# Editing a nanobody against a phage cold-shock domain protein

The target is a CSD (cold-shock domain) containing protein from an uncultured Caudovirales phage.

Target sequence: MSDLEVYSGEVVWFHVEYGYGFITWQKDGVDQPDMFAHFSDIVLEGFKLLKAGQQVTFSLGTNNEGRPKATDIRIVG

Starting nanobody, numbered sequentially along its chain: QVQLQESGGGLVQPGGSLRLSCAASGSVFSISTLGWYRQPPGKQREWVATISRRGLAQYADSVKGRFAISRDNAKNTVYLQMNDLKPEDTAVYYCNAEGPYFDSWGQGTQVTVSS

Computed backbone of the complex, before any changes:
């Protein structure tokens, strides 16, 4: 499978010092558990952080502990 | 700050059940996500389950259908119901609470699944 589905969501909060936060999102109109977001997955030049209320797009992946996380996180609004 | 206290671990036979509890105290209204992780002997810590503030749960593939995470908001407590336990589930289980200003861990509780 080479195609990655892209989802839309909104940043709930992001902890700048710890470098992570969460995104609220839906799949086919159904609320999903908040998605984990790490600063290293943010597609942004320079300092990588998110702010509560930002609209984002992302794909799905897993971290080194096996937990689902957002990948290719892009700020859209 | 949030403090976490696990309980309910122990020795159980394969196929058995245990219920882990984790009581949260302190700035509990700031808790966004509660979860369980485990560290098997000689292995790195692995994610088991999380439950959001809205009560939506996620599970690792290895425990789906056997484990259930829940939370009691009135008691600020998260539970892990572990059914059909296997020797591979032997680990120290850690409770975790995540919020905008903290990432807190309990001390761990041992679960041993052995004949």
């Amino acid at each position: 499978m080479s195609d990655l589905e892209v989802y839309s969501g909104e940043v709930v909060w992001f902890h700048v010092e710890y470098g992570y936060g969460f995104i609220t999102w839906q799949k086919d109109g159904v609320d999903q558990p908040d998605m984990f977001a790490h600063f290293s997955d943010i597609v942004l030049e320079g300092f990588k952080l998110l702010k509560a209320g930002q609209q984002v797009t992302f794909s799905l992946g897993t971290n080194n502990e096996g937990r689902p996380k957002a990948t290719d996180i892009r700020i859209v609004g | 700050q949030v403090q976490l206290q696990e309980s309910g671990g122990g020795l159980v036979q394969p196929g058995g059940s245990l219920r882990l509890s984790c009581a949260a105290s302190g700035s509990v209204f700031s808790i966004s996500t509660l979860g369980w992780y485990r560290q098997p002997p000689g292995k790195q810590r692995e994610w088991v389950a999380t439950i959001s503030r809205r009560g939506l749960a996620q599970y690792a593939d290895s425990v789906k259908g056997r484990f259930a995470i829940s939370r009691d908001n009135a008691k600020n407590t998260v539970y892990l119901q572990m059914n059909d336990l296997k020797p591979e589930d032997t680990a120290v289980y850690y409770c975790n609470a995540e919020g905008p200003y903290f990432d807190s861990w309990g001390q761990g509780t041992q679960v041993t699944v052995s004949s």

All structures and binding outcomes here come from computed predictions of the interface, and none has been measured.

## CDR2 and CDR3

What does L56F+G99A do, given that the binder's L56, in CDR2, rests on the target's D31, Q32 and P33, while G99, in CDR3, only grazes the target's W13? Predicted binding is weaker, so the starting design remains the template, the best design so far. F56 keeps Q32 and P33 but lets go of D31, as does the salt bridge from the binder's R54. A99 makes only glancing contacts. The ring may suit this loop poorly, though the paired edits share the blame.

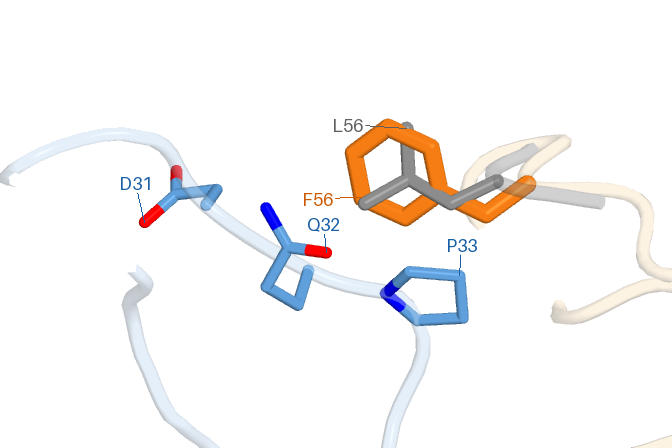
L56F beside the target's D31, Q32 and P33, with the old side chain gray, the new one orange and target residues blue. The close-ups each come from a single predicted structure, whose polar contacts are dashed; the text follows the consensus of the predictions, so the two can differ.

What about Y101D, which replaces a CDR3 tyrosine that hardly reaches the target's H15? Predicted binding is about the same, and the template stays. The aspartate is just as remote from H15, suggesting that this side chain has little to do at the interface.

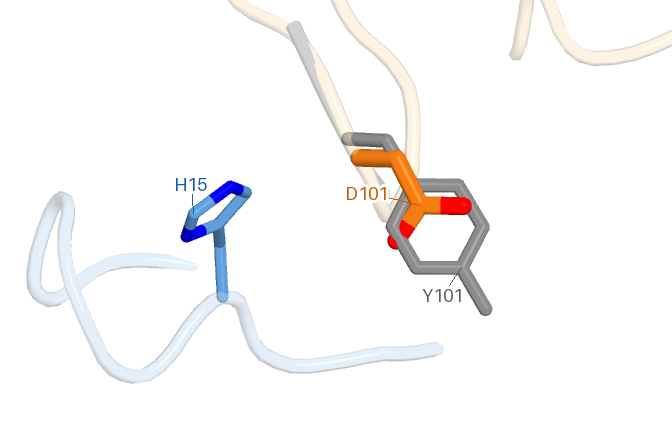
Y101D near the target's H15.

How does G99K fare, putting a long, positive side chain where glycine skims the target's W13? Predicted binding is far weaker, and the candidate is dropped. No reliable pose emerges, so there are no new contacts to read. Lysine may be too large here, or the loop may need glycine's flexibility.

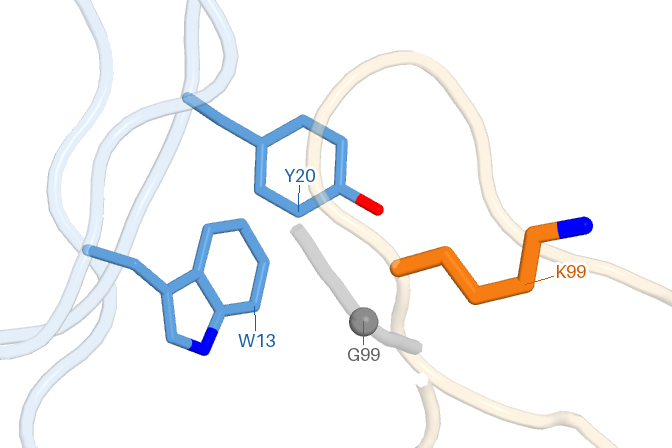
G99K laid onto the earlier design's pose, with the target's W13 and Y20.

Next door, the binder's P100 lies against the target's W13 and makes a backbone hydrogen bond to H15: what follows from P100F? Again predicted binding is far weaker, and the model cannot place the binder with confidence. Phenylalanine could stack on tryptophan in principle, but proline also restrains the backbone, and that shaping may matter more.

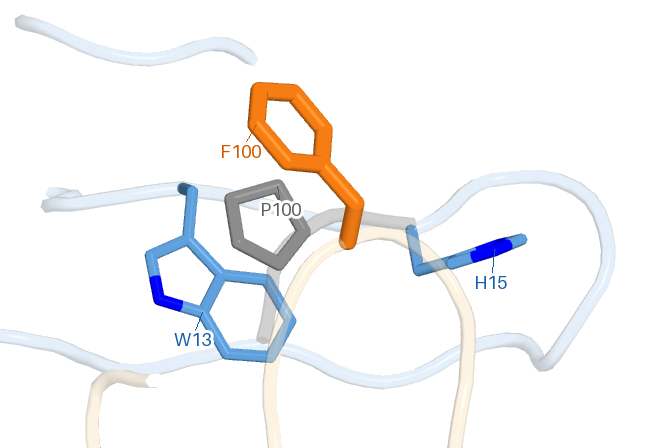
P100F laid onto the earlier design's pose, with the target's W13 and H15.

What happens with L56M+D103H, where L56 covers the target's D31, Q32 and P33, and D103, in CDR3, leans on the target's Y18 and Y20? Predicted binding is stronger, and this candidate becomes the template. M56 keeps leucine's partners, and H103 settles on Y20. That tyrosine also gains contact with the binder's E98 and a hydrogen bond from the backbone of F102. Histidine may suit an aromatic neighbor better than aspartate does, but this pair alone cannot show which edit helps.

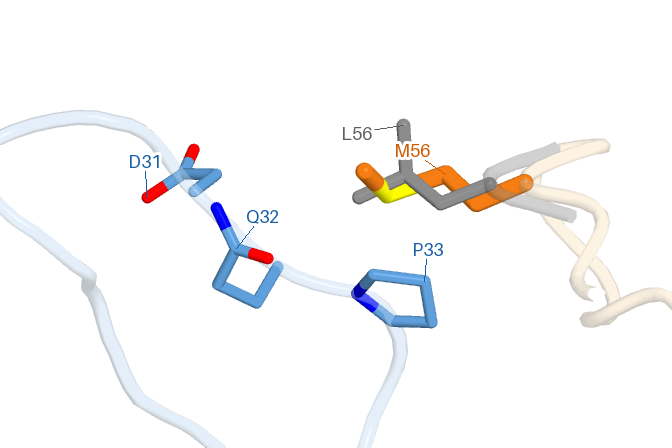
L56M beside the target's D31, Q32 and P33.

## CDR3 and the target's aromatic face

In this template the binder's Y101 makes a backbone hydrogen bond to the target's Y18, so what does Y101H bring? There is no real change in predicted binding, and the template is kept. H101 lacks that bond and only brushes the target's H15, so the bond seems to be worth little.

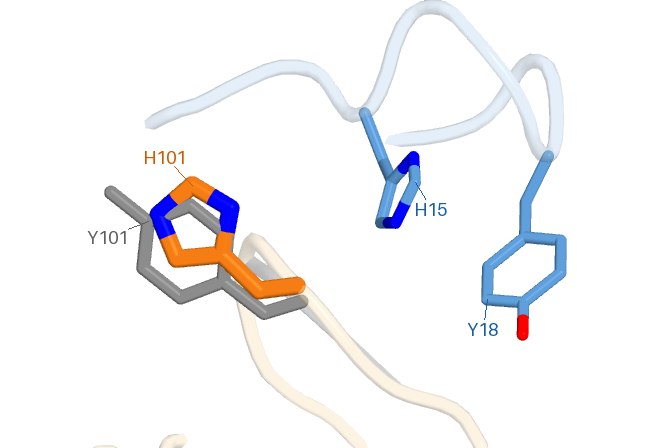
Y101H with the target's H15 and Y18.

What comes of E98R, a charge reversal at a CDR3 glutamate that lies on the target's Y20 and F22 and forms a salt bridge with R67? Predicted binding becomes far weaker, with no trustworthy pose, and the edit is discarded. The likely reason is electrostatic: an attraction to R67 gives way to two positive charges facing each other.

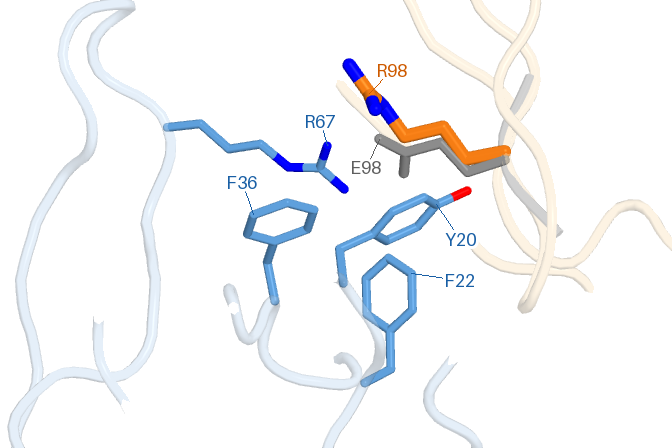
E98R laid onto the earlier design's pose, with the target's Y20, F22, F36 and R67.

And Y101I, a branched hydrophobic residue in place of the tyrosine whose backbone bonds to the target's Y18? Predicted binding holds level, leaving the template as it is. I101 loses the bond and scarcely meets the target's H15. Acidic, polar and greasy replacements have now behaved alike, as expected of a side chain with no real partner.

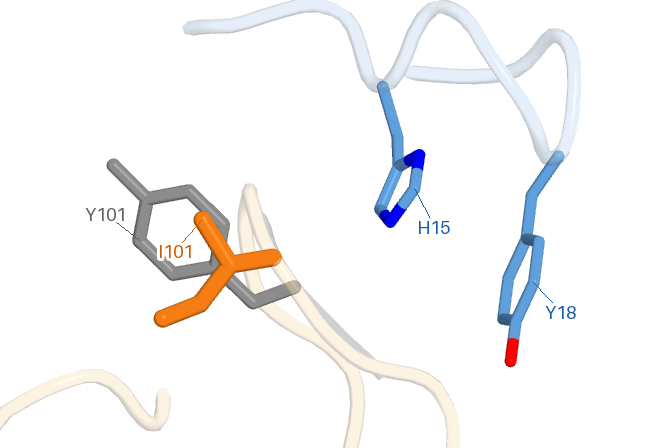
Y101I with the target's H15 and Y18.

Where does G99Y+H103F lead, when the binder's G99 now bonds through its backbone to the target's Y20, and H103 rests on the same residue? It leads to weaker predicted binding, and neither edit is kept. F103 still sits on Y20, but Y99 loses glycine's bond and only grazes the target's W13. The binder's S32, in CDR1, stops packing on W13, and P100 loses its bond to the target's H15. Bulk at 99 may displace the loop, although H103F could contribute.

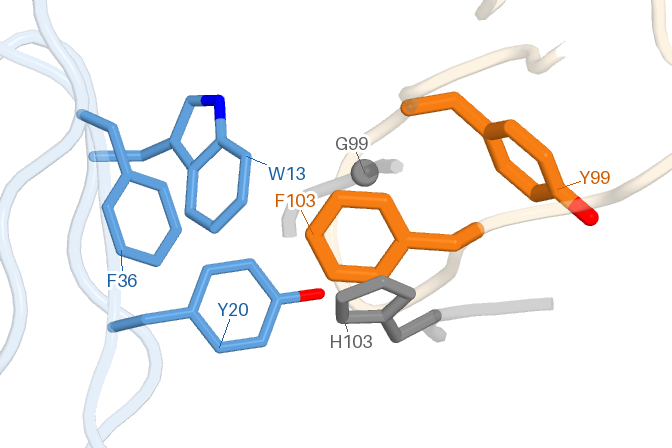
G99Y+H103F with the target's W13, Y20 and F36.

What if P100L puts leucine where proline meets the target's W13 and hydrogen-bonds to H15? Predicted binding is weaker, so proline stays. L100 lies against both residues, but the backbone bond is gone, and the binder's E98 comes away from the target's Y20. Hydrophobic contact apparently cannot replace the shape that proline gives the loop.

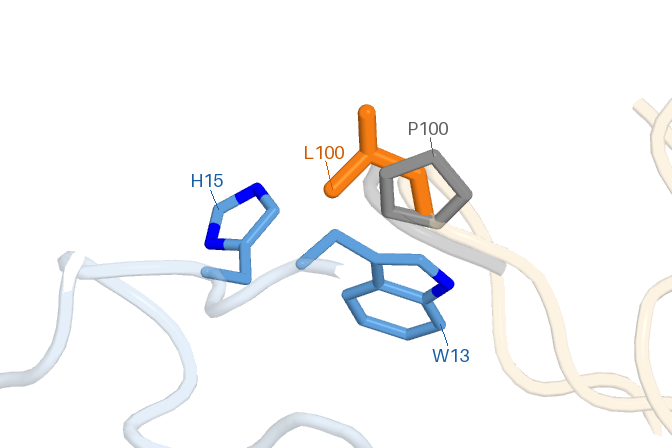
P100L with the target's W13 and H15.

How does the smaller, polar threonine of P100T handle the same contacts with the target's W13 and H15? This candidate also has weaker predicted binding and is set aside. T100 keeps the backbone bond to H15 but no longer packs on W13. Leucine and threonine each preserve part of proline's role, which suggests that its value lies in combining the two.

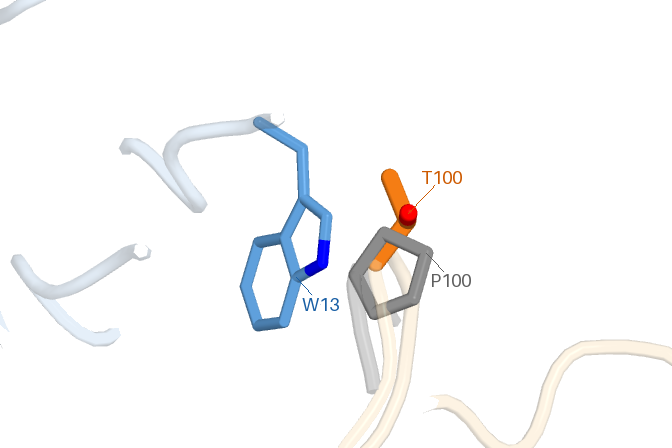
P100T beside the target's W13.

What does G99S, a small addition, do where the binder's glycine backbone bonds to the target's Y20? Predicted binding is essentially unchanged, and the template stands. S99 lightly touches the target's W13, H15 and Y20, while the backbone bonds to Y20 from binder positions 99 and 102 both disappear. Those bonds look dispensable, and there seems to be room for a small side chain.

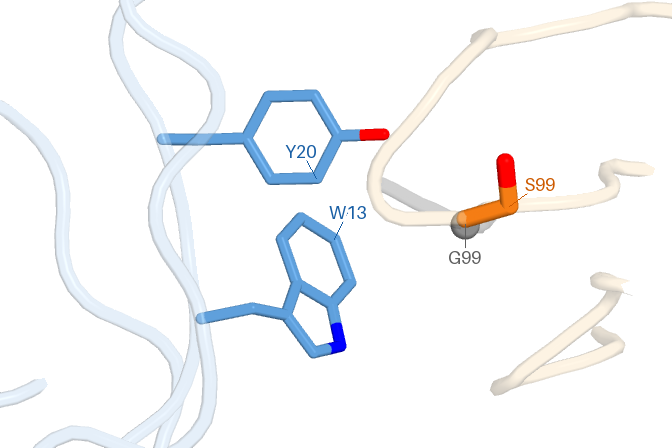
G99S with the target's W13 and Y20.

What is the result of P100W+Y101A, which replaces both the proline touching the target's W13 and H15 and the tyrosine bonded to its Y18? The pair gives weaker predicted binding and is not adopted. W100 packs on W13 without the bond to H15, and A101 only skirts H15 and Y18. A hydrogen bond from the binder's framework Q44 to the backbone of the target's N64 does not make up the difference. Given the single edits at these positions, losing proline is the likelier cause.

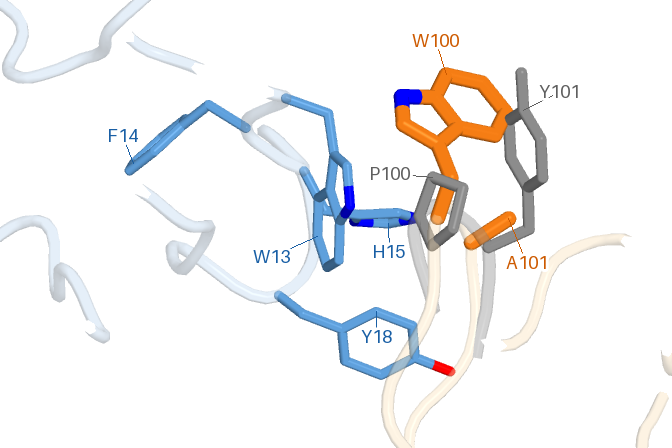
P100W+Y101A with the target's W13, F14, H15 and Y18.

## CDR2 and the target's acidic loop

The binder's S52, in CDR2, has no steady contact with the target, so what will S52D do? Predicted binding is far stronger, making this the new template. D52 packs against the target's D34 and hydrogen-bonds to its backbone, despite their like charges. Around it, the binder's R53 gains a salt bridge to D34, R54 bonds to the backbone of the target's Q32, and T33 meets the target's F22. The aspartate may organize CDR2, with the neighboring arginines offsetting the repulsion. Judging by one pair of charges would miss this network.

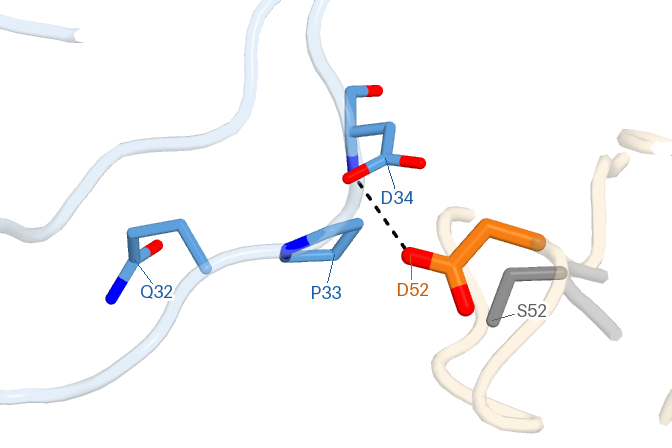
S52D with the target's Q32, P33 and D34.

What does M56L do, restoring leucine where the binder's methionine lies along the target's D31, Q32 and P33? Predicted binding stays about where it was, and the template keeps methionine. Leucine touches the same residues, and the binder's R54 regains a salt bridge to D31. Either side chain seems to serve, which hints that D103H drove the earlier paired gain, although CDR2 has changed since then.

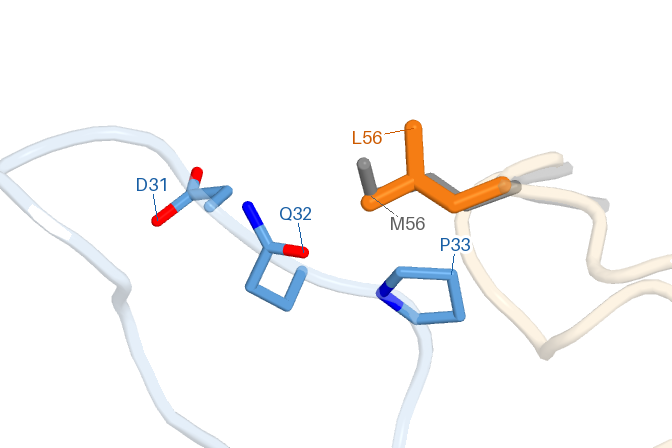
M56L beside the target's D31, Q32 and P33.

## CDR3 around the target's Y20

What happens when F102A removes the ring from a binder residue whose backbone hydrogen-bonds to the target's Y20? Stronger predicted binding follows, and the candidate takes over as template. A102 loses the bond and makes only slight contact with the target's H15 and Y20, so its contacts do not explain the gain. Perhaps a smaller side chain lets CDR3 settle more comfortably.

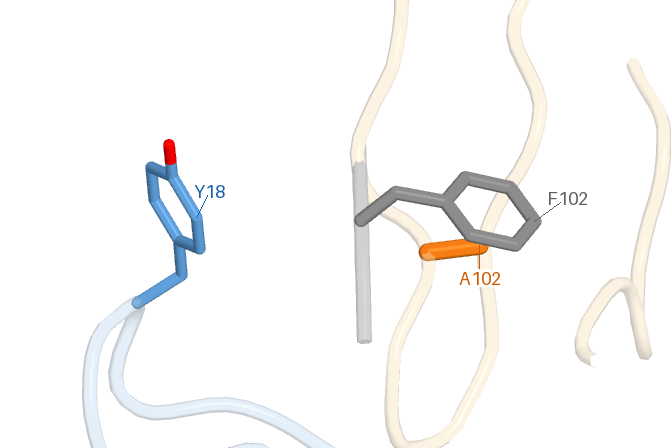
F102A near the target's Y18.

How about G99F+A102F, with rings replacing a glycine that skims the target's W13 and H15 and an alanine that skims its H15 and Y20? Predicted binding is weaker, and the template is retained. F102 packs on the target's Y18, F99 hardly touches W13 and Y20, and the binder's Y101 gains a backbone bond to H15. However, the binder's S32 loses its hold on W13, and H103 loses a hydrogen bond to Y20. S32 also slipped with tyrosine at 99, which points to crowding, but undoing F102A could itself explain the decline.

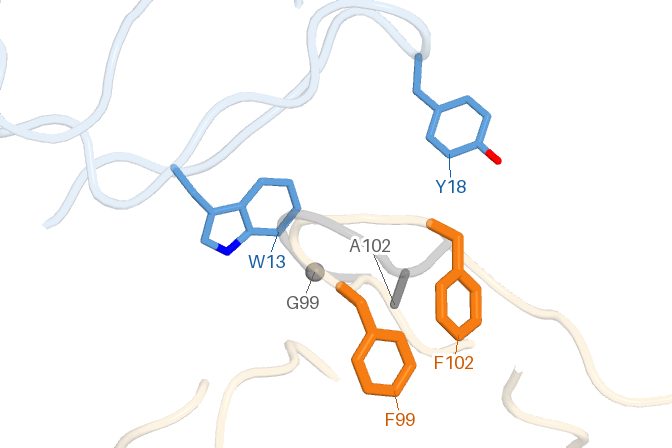
G99F+A102F with the target's W13 and Y18.

## What this target wants

The best design carries S52D+L56M+F102A+D103H, with a confidently modelled interface and far stronger predicted binding than the start.

Final sequence: QVQLQESGGGLVQPGGSLRLSCAASGSVFSISTLGWYRQPPGKQREWVATIDRRGMAQYADSVKGRFAISRDNAKNTVYLQMNDLKPEDTAVYYCNAEGPYAHSWGQGTQVTVSS

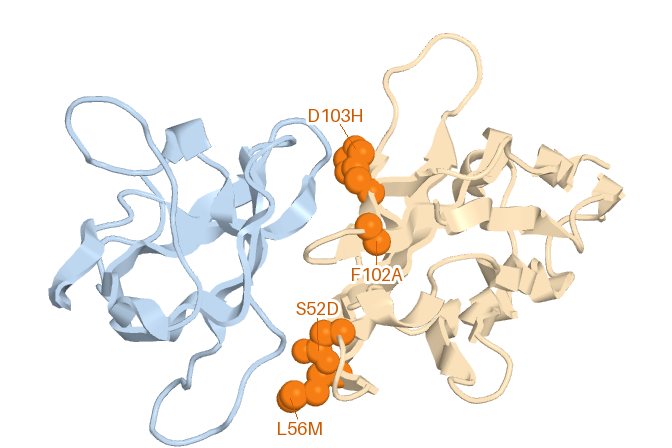
The whole final complex, with the target pale blue, the binder pale orange and side chains that differ from the start as orange spheres.

On the target's aromatic face, the predictions favor a compact CDR3. They keep the binder's P100 against W13, and an acidic E98 lying on W13, Y20 and F22 while pairing with R67. Histidine at binder position 103 packs on the target's Y18 and Y20 and hydrogen-bonds to Y20. Small residues are preferred nearby, glycine or serine at 99 and alanine at 102, while 101 accepts varied chemistry.

At the target's D31–D34 loop, the predictions favor the binder's D52 bonding to the backbone, R53 and R54 supplying positive charge, and methionine or leucine at 56.

Other modelled contacts were never edited, so their preferences are untested. The binder's S32 and T33 meet the target's W13 and F22, Q58 meets its P33, and the framework's Y37, R45 and W47 hold the target's stretch from E65 to P68.

The predictions argue against a positive charge at binder position 98, against replacing P100, and against long or bulky side chains at 99, although the rings there were tried only alongside other edits.